Side-chain changes in a nanobody against a Saprospirales glyoxalase

The starting design was a nanobody (VHH) of 115 residues, modelled against a largely helical face of a glyoxalase from a Saprospirales bacterium. All structures and binding effects here were computed, not measured, and may be mistaken. Numbering runs sequentially along each chain and follows no antibody scheme.

Target sequence, possibly a single domain: MIRKETIAALRPDIPSIKRLESMTDIEKFQNDVIRPILKYQHDVIVGYAISKAVNRNSKFPNLIAIEKERYLDKVTLKDSKIKQELNGMVLGLMTVEEMNKYLAIESEYKRRINTMIRERIVSTF

Starting nanobody: QVQLQESGGGLVQAGGSLRLSCAVSGISLIYSLVYWYRQAPGKQRELVAIIVGIRLQIYADSAKGRFTISRDNTKNTVYLQMDNLKPEDTAVYYCNALYNKKDYWGQGTQVTVSS

The two are predicted to dock like this:
Amino acid sequence: MIRKETIAALRPDIPSIKRLESMTDIEKFQNDVIRPILKYQHDVIVGYAISKAVNRNSKFPNLIAIEKERYLDKVTLKDSKIKQELNGMVLGLMTVEEMNKYLAIESEYKRRINTMIRERIVSTF
Amino acid sequence: QVQLQESGGGLVQAGGSLRLSCAVSGISLIYSLVYWYRQAPGKQRELVAIIVGIRLQIYADSAKGRFTISRDNTKNTVYLQMDNLKPEDTAVYYCNALYNKKDYWGQGTQVTVSS
């Protein structure tokens, strides 16, 4: 099985996504590529962020839920190395064709991926 | 009403094993974060293990290699398998679930490891 077919087969269905004819190409890419990858990577993405917080702040495990969320949002997810590694967890599961689309407007997709990763992590709390 | 109930504690000799259970009601564990903590007399509560989603496991250094966190979604239960127990593992063990910006705690189960 070639890489393209293997990657497509990994992606879970997301029934809550509404696909409208009026969606832009960017919105289609988000719904067809980014959201399925994020759902597939959920445990890895969330677990990585929590592990970094646990290892870097001895008080983090004893924070209450809202404080843990704030620490992840305001400290952990502001670290450039952590953000880059989290982005890599999404980019690495793109096909070559999808990577070409990503690179063509990289700044726009990078910003959207960063936002969606953040929302996934903080919504866990 | 979200409720957590720990069980499986008791007295065990050093080198022995125990399996703790955390039965959860009122929420689904599928997307929940579940933590095991312990607290020895006169000490602060400390993290033992975290399960993220289905299978991602994070361990405190004191637990690595000896303890295993797992879950059974059909029973809505999280487990802590504790092997090669040592007297310093003596503590009350608590499970904690995070849901909708709130912490939910069980009442704890005592683990006592005799030398």

The binder's CDR2 lay along the target helix that runs through Asp43, Gly47 and Ser51. CDR1 reached target Ile50, Lys68 and the C-terminal Phe125, while CDR3 covered Phe125 and the stretch from Ile64 to Glu69. The framework also took part, with binder Tyr37, Arg45 and Leu47 meeting target Pro61 and Asn62.

Trial 1, R55K/L56R in CDR2, was predicted to be strongly deleterious. Binder Arg55 had only grazed target Asp43, while Leu56 had rested against Asp43 and Gly47. The variant could not be placed reliably. A charged arginine may be a poor cover for the flat helix surface at a glycine, but the two changes could not be separated.

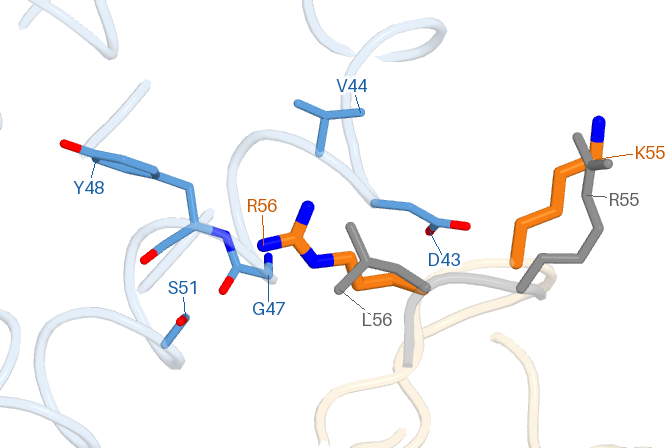
R55K/L56R overlaid on the earlier pose near target Asp43 and Gly47, with old side chains gray, new ones orange and target residues blue. Each close-up shows one of several predicted models, with close polar atoms joined by dashes; the text counts only contacts that most of the models share.

In trial 2, K101N/D103F in CDR3, predicted affinity fell sharply. Binder Lys101 had formed a salt bridge with target Glu69 and leaned on Phe125. Binder Asp103 had lain against target Ile64 and Ala65, hydrogen bonding to the latter's backbone. No dependable pose emerged, and the loss of either polar link could have been responsible.

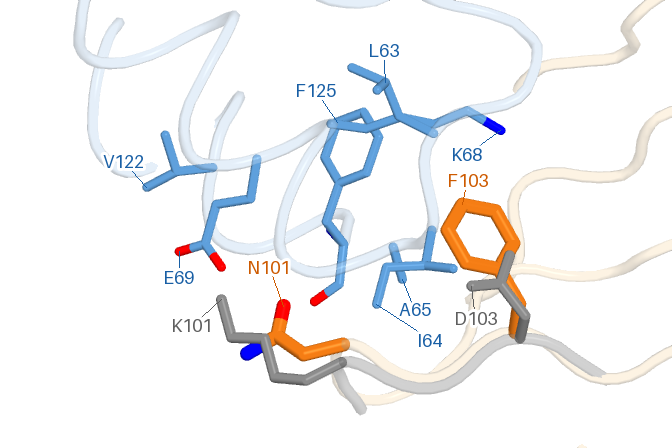
K101N/D103F overlaid on the earlier pose, with target Ile64, Ala65, Glu69 and Phe125.

Trial 3, I58S in CDR2, was heavily disfavored by the calculation. The isoleucine had covered target Gly47, Ile50 and Ser51, and with serine the binder's placement became uncertain. A small polar side chain probably left too much of this helix face bare.

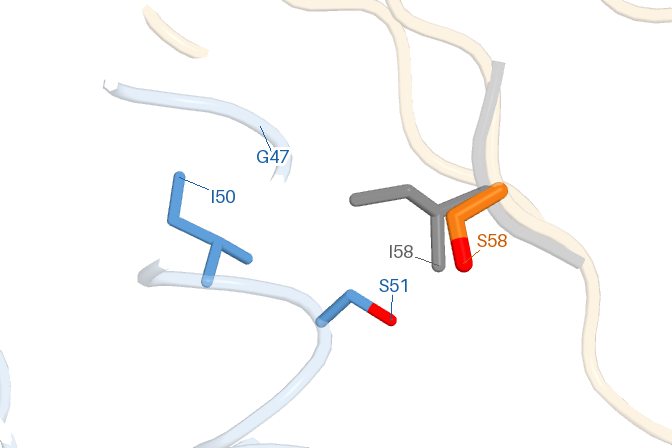
I58S overlaid on the earlier pose beside target Gly47, Ile50 and Ser51.

Trial 4 made the CDR1 change Y35E, predicted to be very damaging. The tyrosine had lain against target Lys68. Glutamate might have paired with that lysine, yet the model found no convincing arrangement. The cost of partly burying a charge is one possible reason.

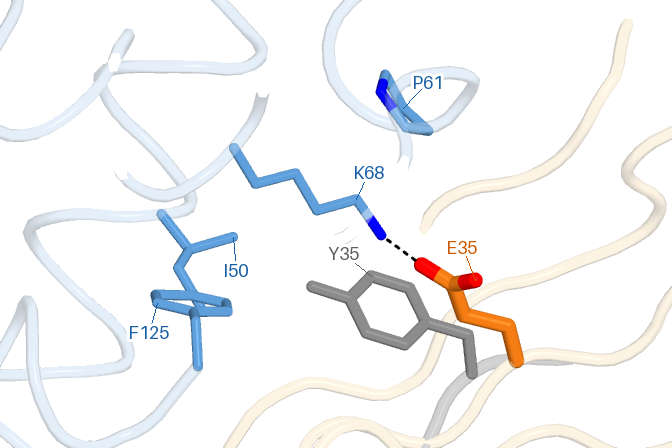
Y35E with target Ile50, Pro61, Lys68 and Phe125.

With Y35Q in trial 5, the modelled interface improved, and this design became the running best. Glutamine made only glancing contact with target Lys68, less than tyrosine had, so the contacts did not explain the gain. Since glutamine is nearly the shape of glutamate, the contrast with trial 4 suggested that charge had been the problem there.

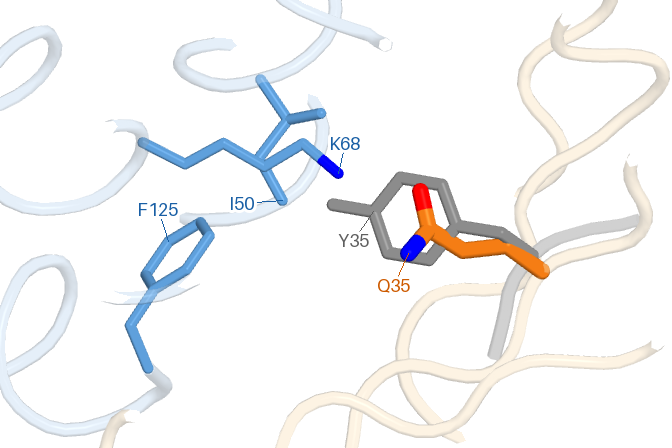
Y35Q with target Ile50, Lys68 and Phe125.

Trial 6 added L98E in CDR3, and predicted affinity dropped steeply. The leucine had nestled against target Ala65 and Phe125, both nonpolar. The variant had no trustworthy pose, consistent with a carboxylate being a poor substitute on that patch.

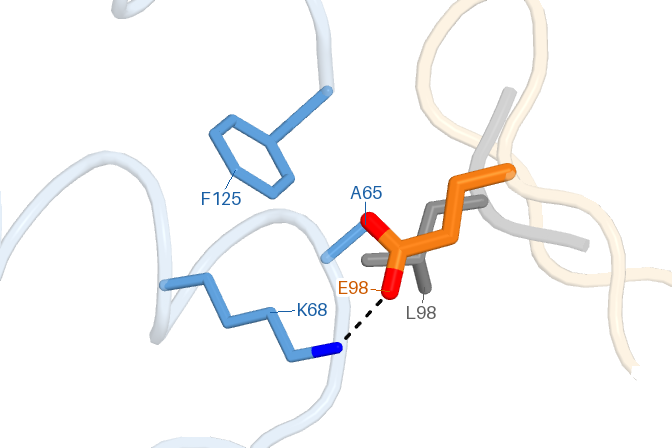
L98E with target Ala65, Lys68 and Phe125.

The calculation strongly disfavored V52H/L98S in trial 7. Binder Val52, in CDR2, had sat on target Val46 and Gly47, and binder Leu98 on Ala65 and Phe125. The complex was no longer modelled with confidence. Histidine may have crowded the helix, or serine may have exposed the phenylalanine, and the pair left the cause open.

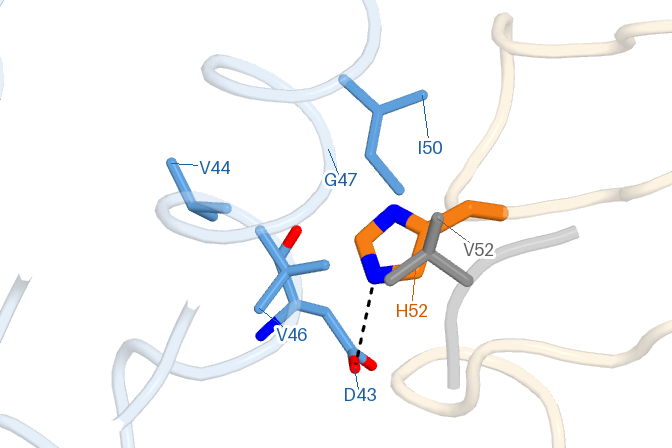
V52H with target Asp43, Val46, Gly47 and Ile50.

Trial 8, Y99G in CDR3, was predicted to be highly deleterious. The tyrosine had made no lasting contact with the target, and glycine merely brushed target Phe125, so direct contacts did not account for the result. The added flexibility may have unsettled the loop that presents binder Leu98 and Lys101.

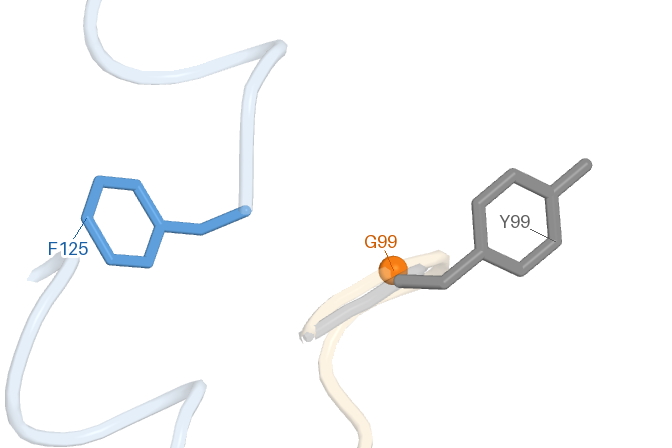
Y99G near target Phe125.

Trial 9 combined I30G/I54D, which was predicted to be beneficial and joined Y35Q in the running best. Binder position 30, in CDR1, stayed clear of the target with either residue. In CDR2, Asp54 kept the hydrogen bond that Ile54 had made through its backbone to target Asp43, and binder Val52 gained contact with Asp43. A backbone bond can survive a very different side chain, but the source of the gain was unclear, and neither change could be credited alone.

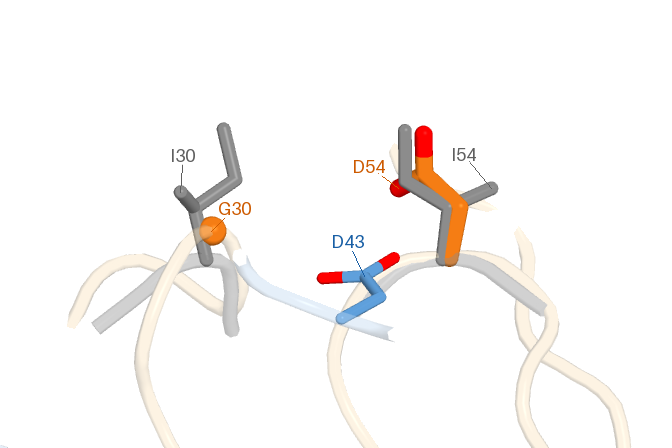
I30G/I54D with target Asp43.

Predicted affinity rose with L56F in trial 10, and the change was carried into the running best. Leucine had touched target Asp43 and Gly47, and phenylalanine extended that contact to Val44. Glycine leaves a helix surface open, which plausibly suited a flat ring. Elsewhere, binder Gln35 gained a hydrogen bond to target Lys68, and the backbone of binder Arg55 gained one to Asp43. In exchange, binder Val52 drew away from target Asp43, Ile58 left target Gly47, and Lys101 lost a hydrogen bond to the backbone of target Phe125.

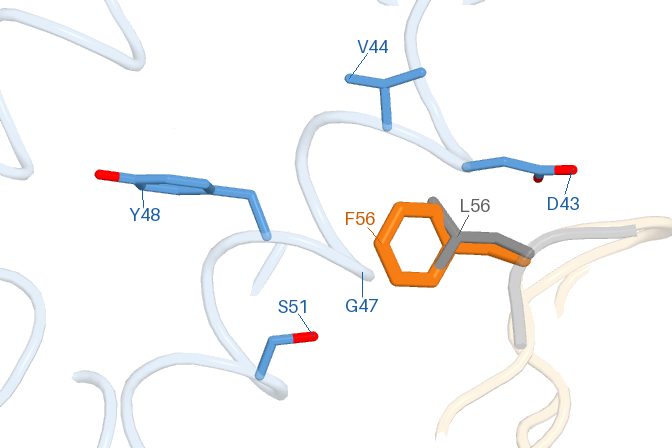
L56F with target Asp43, Val44, Gly47, Tyr48 and Ser51.

Trial 11 returned to L98E on this newer background, and the modelled interface deteriorated, though less severely than before. The glutamate formed a salt bridge with target Lys68 and still touched Phe125, but no longer covered Ala65 as leucine had. Binder Gln35 and Tyr37 both lost their hydrogen bonds to Lys68, and binder Leu33 lost contact with target Ile50. The new ion pair apparently displaced more than it supplied.

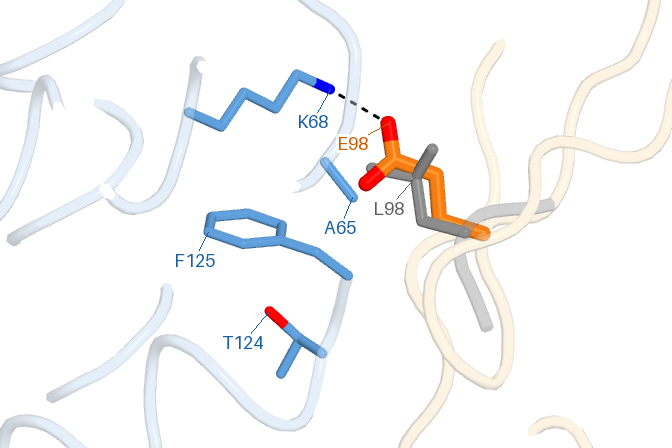
L98E with target Ala65, Lys68, Thr124 and Phe125.

S28T, in trial 12, was predicted to be neutral and was not kept. Neither serine nor threonine at this CDR1 position engaged the target, so the extra methyl group presumably had little to affect.

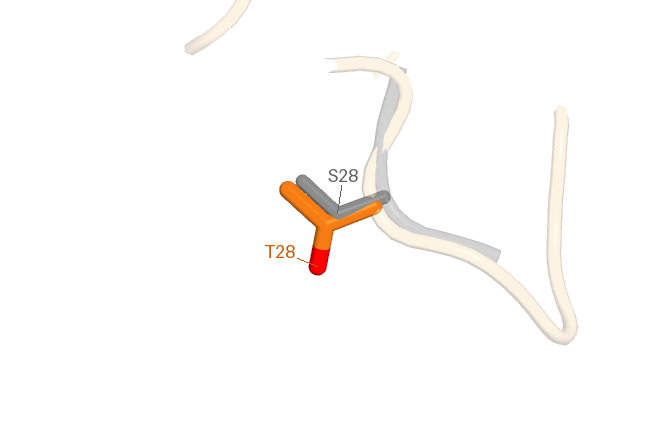
S28T, with no target residue near enough to be drawn.

In trial 13, L33D in CDR1 was predicted to be severely damaging. Leucine had fitted against target Ile50, Thr124 and Phe125, whereas aspartate hardly reached them. A shorter, charged side chain probably both underfilled this mostly hydrophobic site and was costly to strip of water.

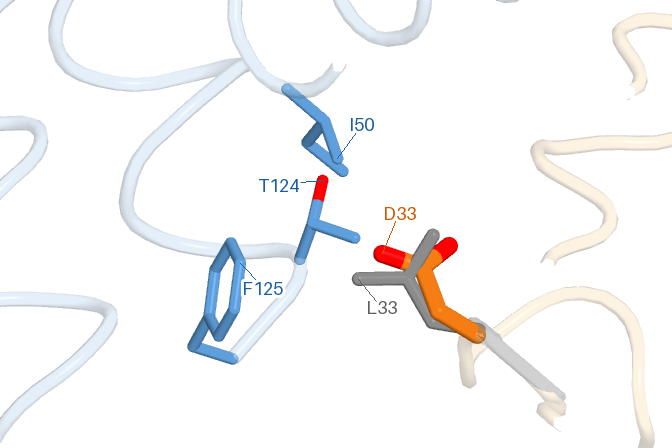
L33D with target Ile50, Thr124 and Phe125.

Trial 14, the reversion Q35Y, was predicted to be tolerated, with no clear gain or loss, and Gln35 stayed. The hydrogen bond to target Lys68 gave way to the ring lying against that lysine. Glutamine's advantage in trial 5 thus seemed to depend on the surrounding sequence, with either uncharged residue serving here.

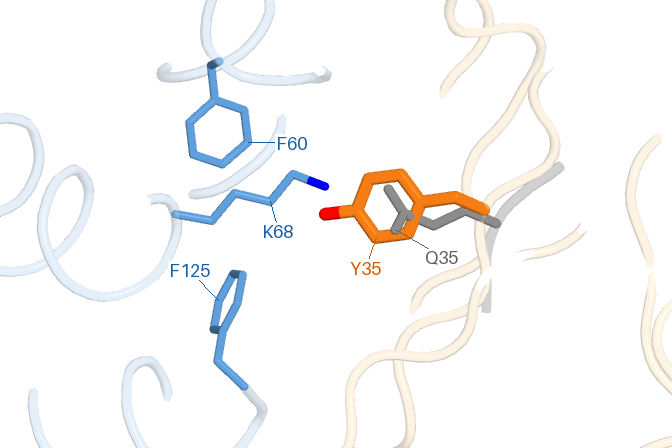
Q35Y with target Phe60, Lys68 and Phe125.

Predicted affinity fell with V52T in trial 15. Valine had sat snugly on target Val46 and Gly47, while threonine only skimmed them and Asp43. The two side chains are similar in shape, so the loss likely came from putting a hydroxyl where a methyl had met a nonpolar surface.

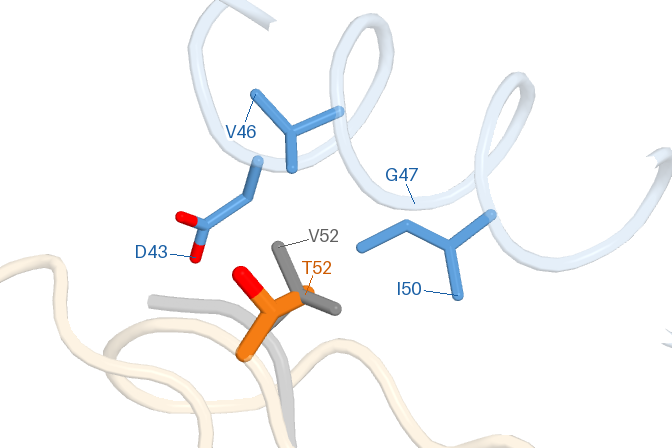
V52T with target Asp43, Val46, Gly47 and Ile50.

Trial 16, Y31G in CDR1, left predicted affinity about unchanged and was not adopted. The tyrosine's contact with target His42 disappeared, as did the backbone hydrogen bond from binder Arg55 to target Asp43. Both appeared dispensable in this design.

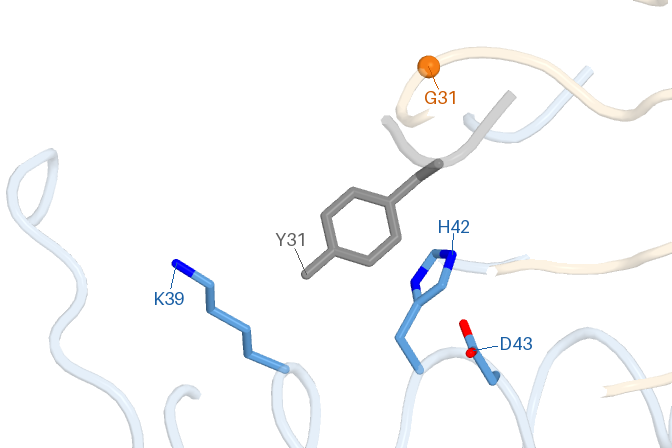
Y31G with target Lys39, His42 and Asp43.

Trial 17, Q35Y/V52L, was disfavored by the calculation. Binder Tyr35 again lay against target Lys68 in place of a hydrogen bond. Binder Leu52 touched target Asp43 and Val46 but lost valine's contact with Gly47. The backbones of binder Asp54 and Arg55 no longer bonded to Asp43, and binder Lys101 left target Ile66, although binder Arg45 gained a hydrogen bond to target Asn62. Because Q35Y alone had been neutral on this background, the larger leucine was the likelier cause, perhaps by pushing CDR2 off the helix.

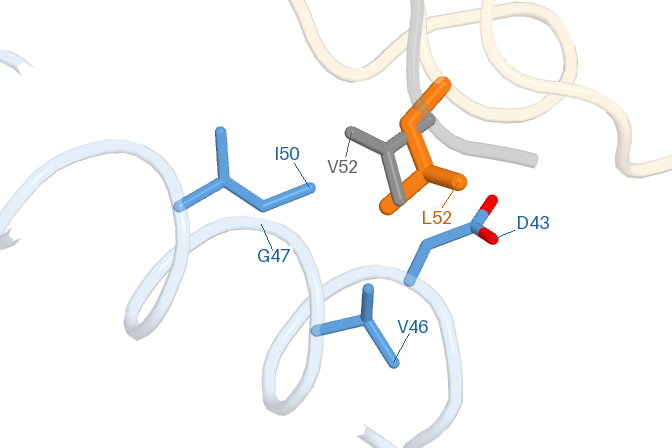
V52L with target Asp43, Val46, Gly47 and Ile50.

The best design overall was that of trial 10, carrying I30G/Y35Q/I54D/L56F. Its interface was modelled with confidence, and its predicted binding was far better than that of the start.

Final nanobody: QVQLQESGGGLVQAGGSLRLSCAVSGISLGYSLVQWYRQAPGKQRELVAIIVGDRFQIYADSAKGRFTISRDNTKNTVYLQMDNLKPEDTAVYYCNALYNKKDYWGQGTQVTVSS

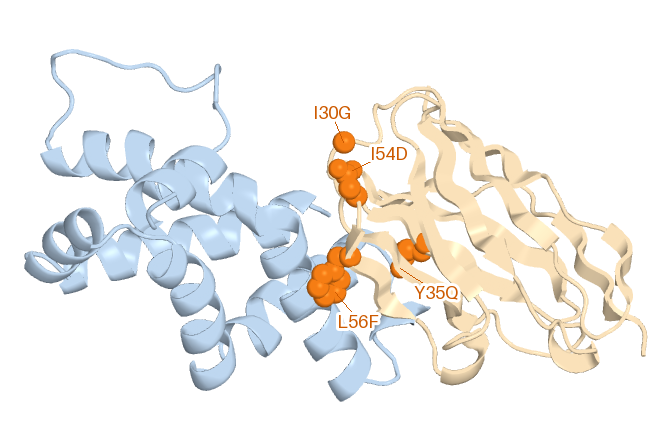
The final complex, with the target pale blue, the binder pale orange and side chains that differ from the start as orange spheres.

For this target, the predictions favored nonpolar cover on two neighbouring patches. On the helix from target Asp43 to Ser51, they favored a compact valine at binder position 52, phenylalanine at 56 and isoleucine at 58, with the CDR2 backbone bonded to Asp43. Around target Phe125, they favored leucines at binder positions 33 and 98.

Polar contacts bordered these patches. Target Lys68 was best met by uncharged partners, glutamine or tyrosine at binder position 35 alongside Tyr37. Binder Lys101 paired with target Glu69 and Asp103 bonded to the backbone of target Ala65, though these two were only changed together. The framework contacts with target Pro61 and Asn62 persisted but were never varied directly.

The calculation disfavored acidic residues at binder positions 33, 35 and 98, even when a salt bridge formed. It also went against serine at 58, polar or larger residues at 52, and glycine at 99 despite that position's lack of steady contact. Binder positions 28 and 31 tolerated the changes tried, and 30 and 54 accepted glycine and aspartate as a pair.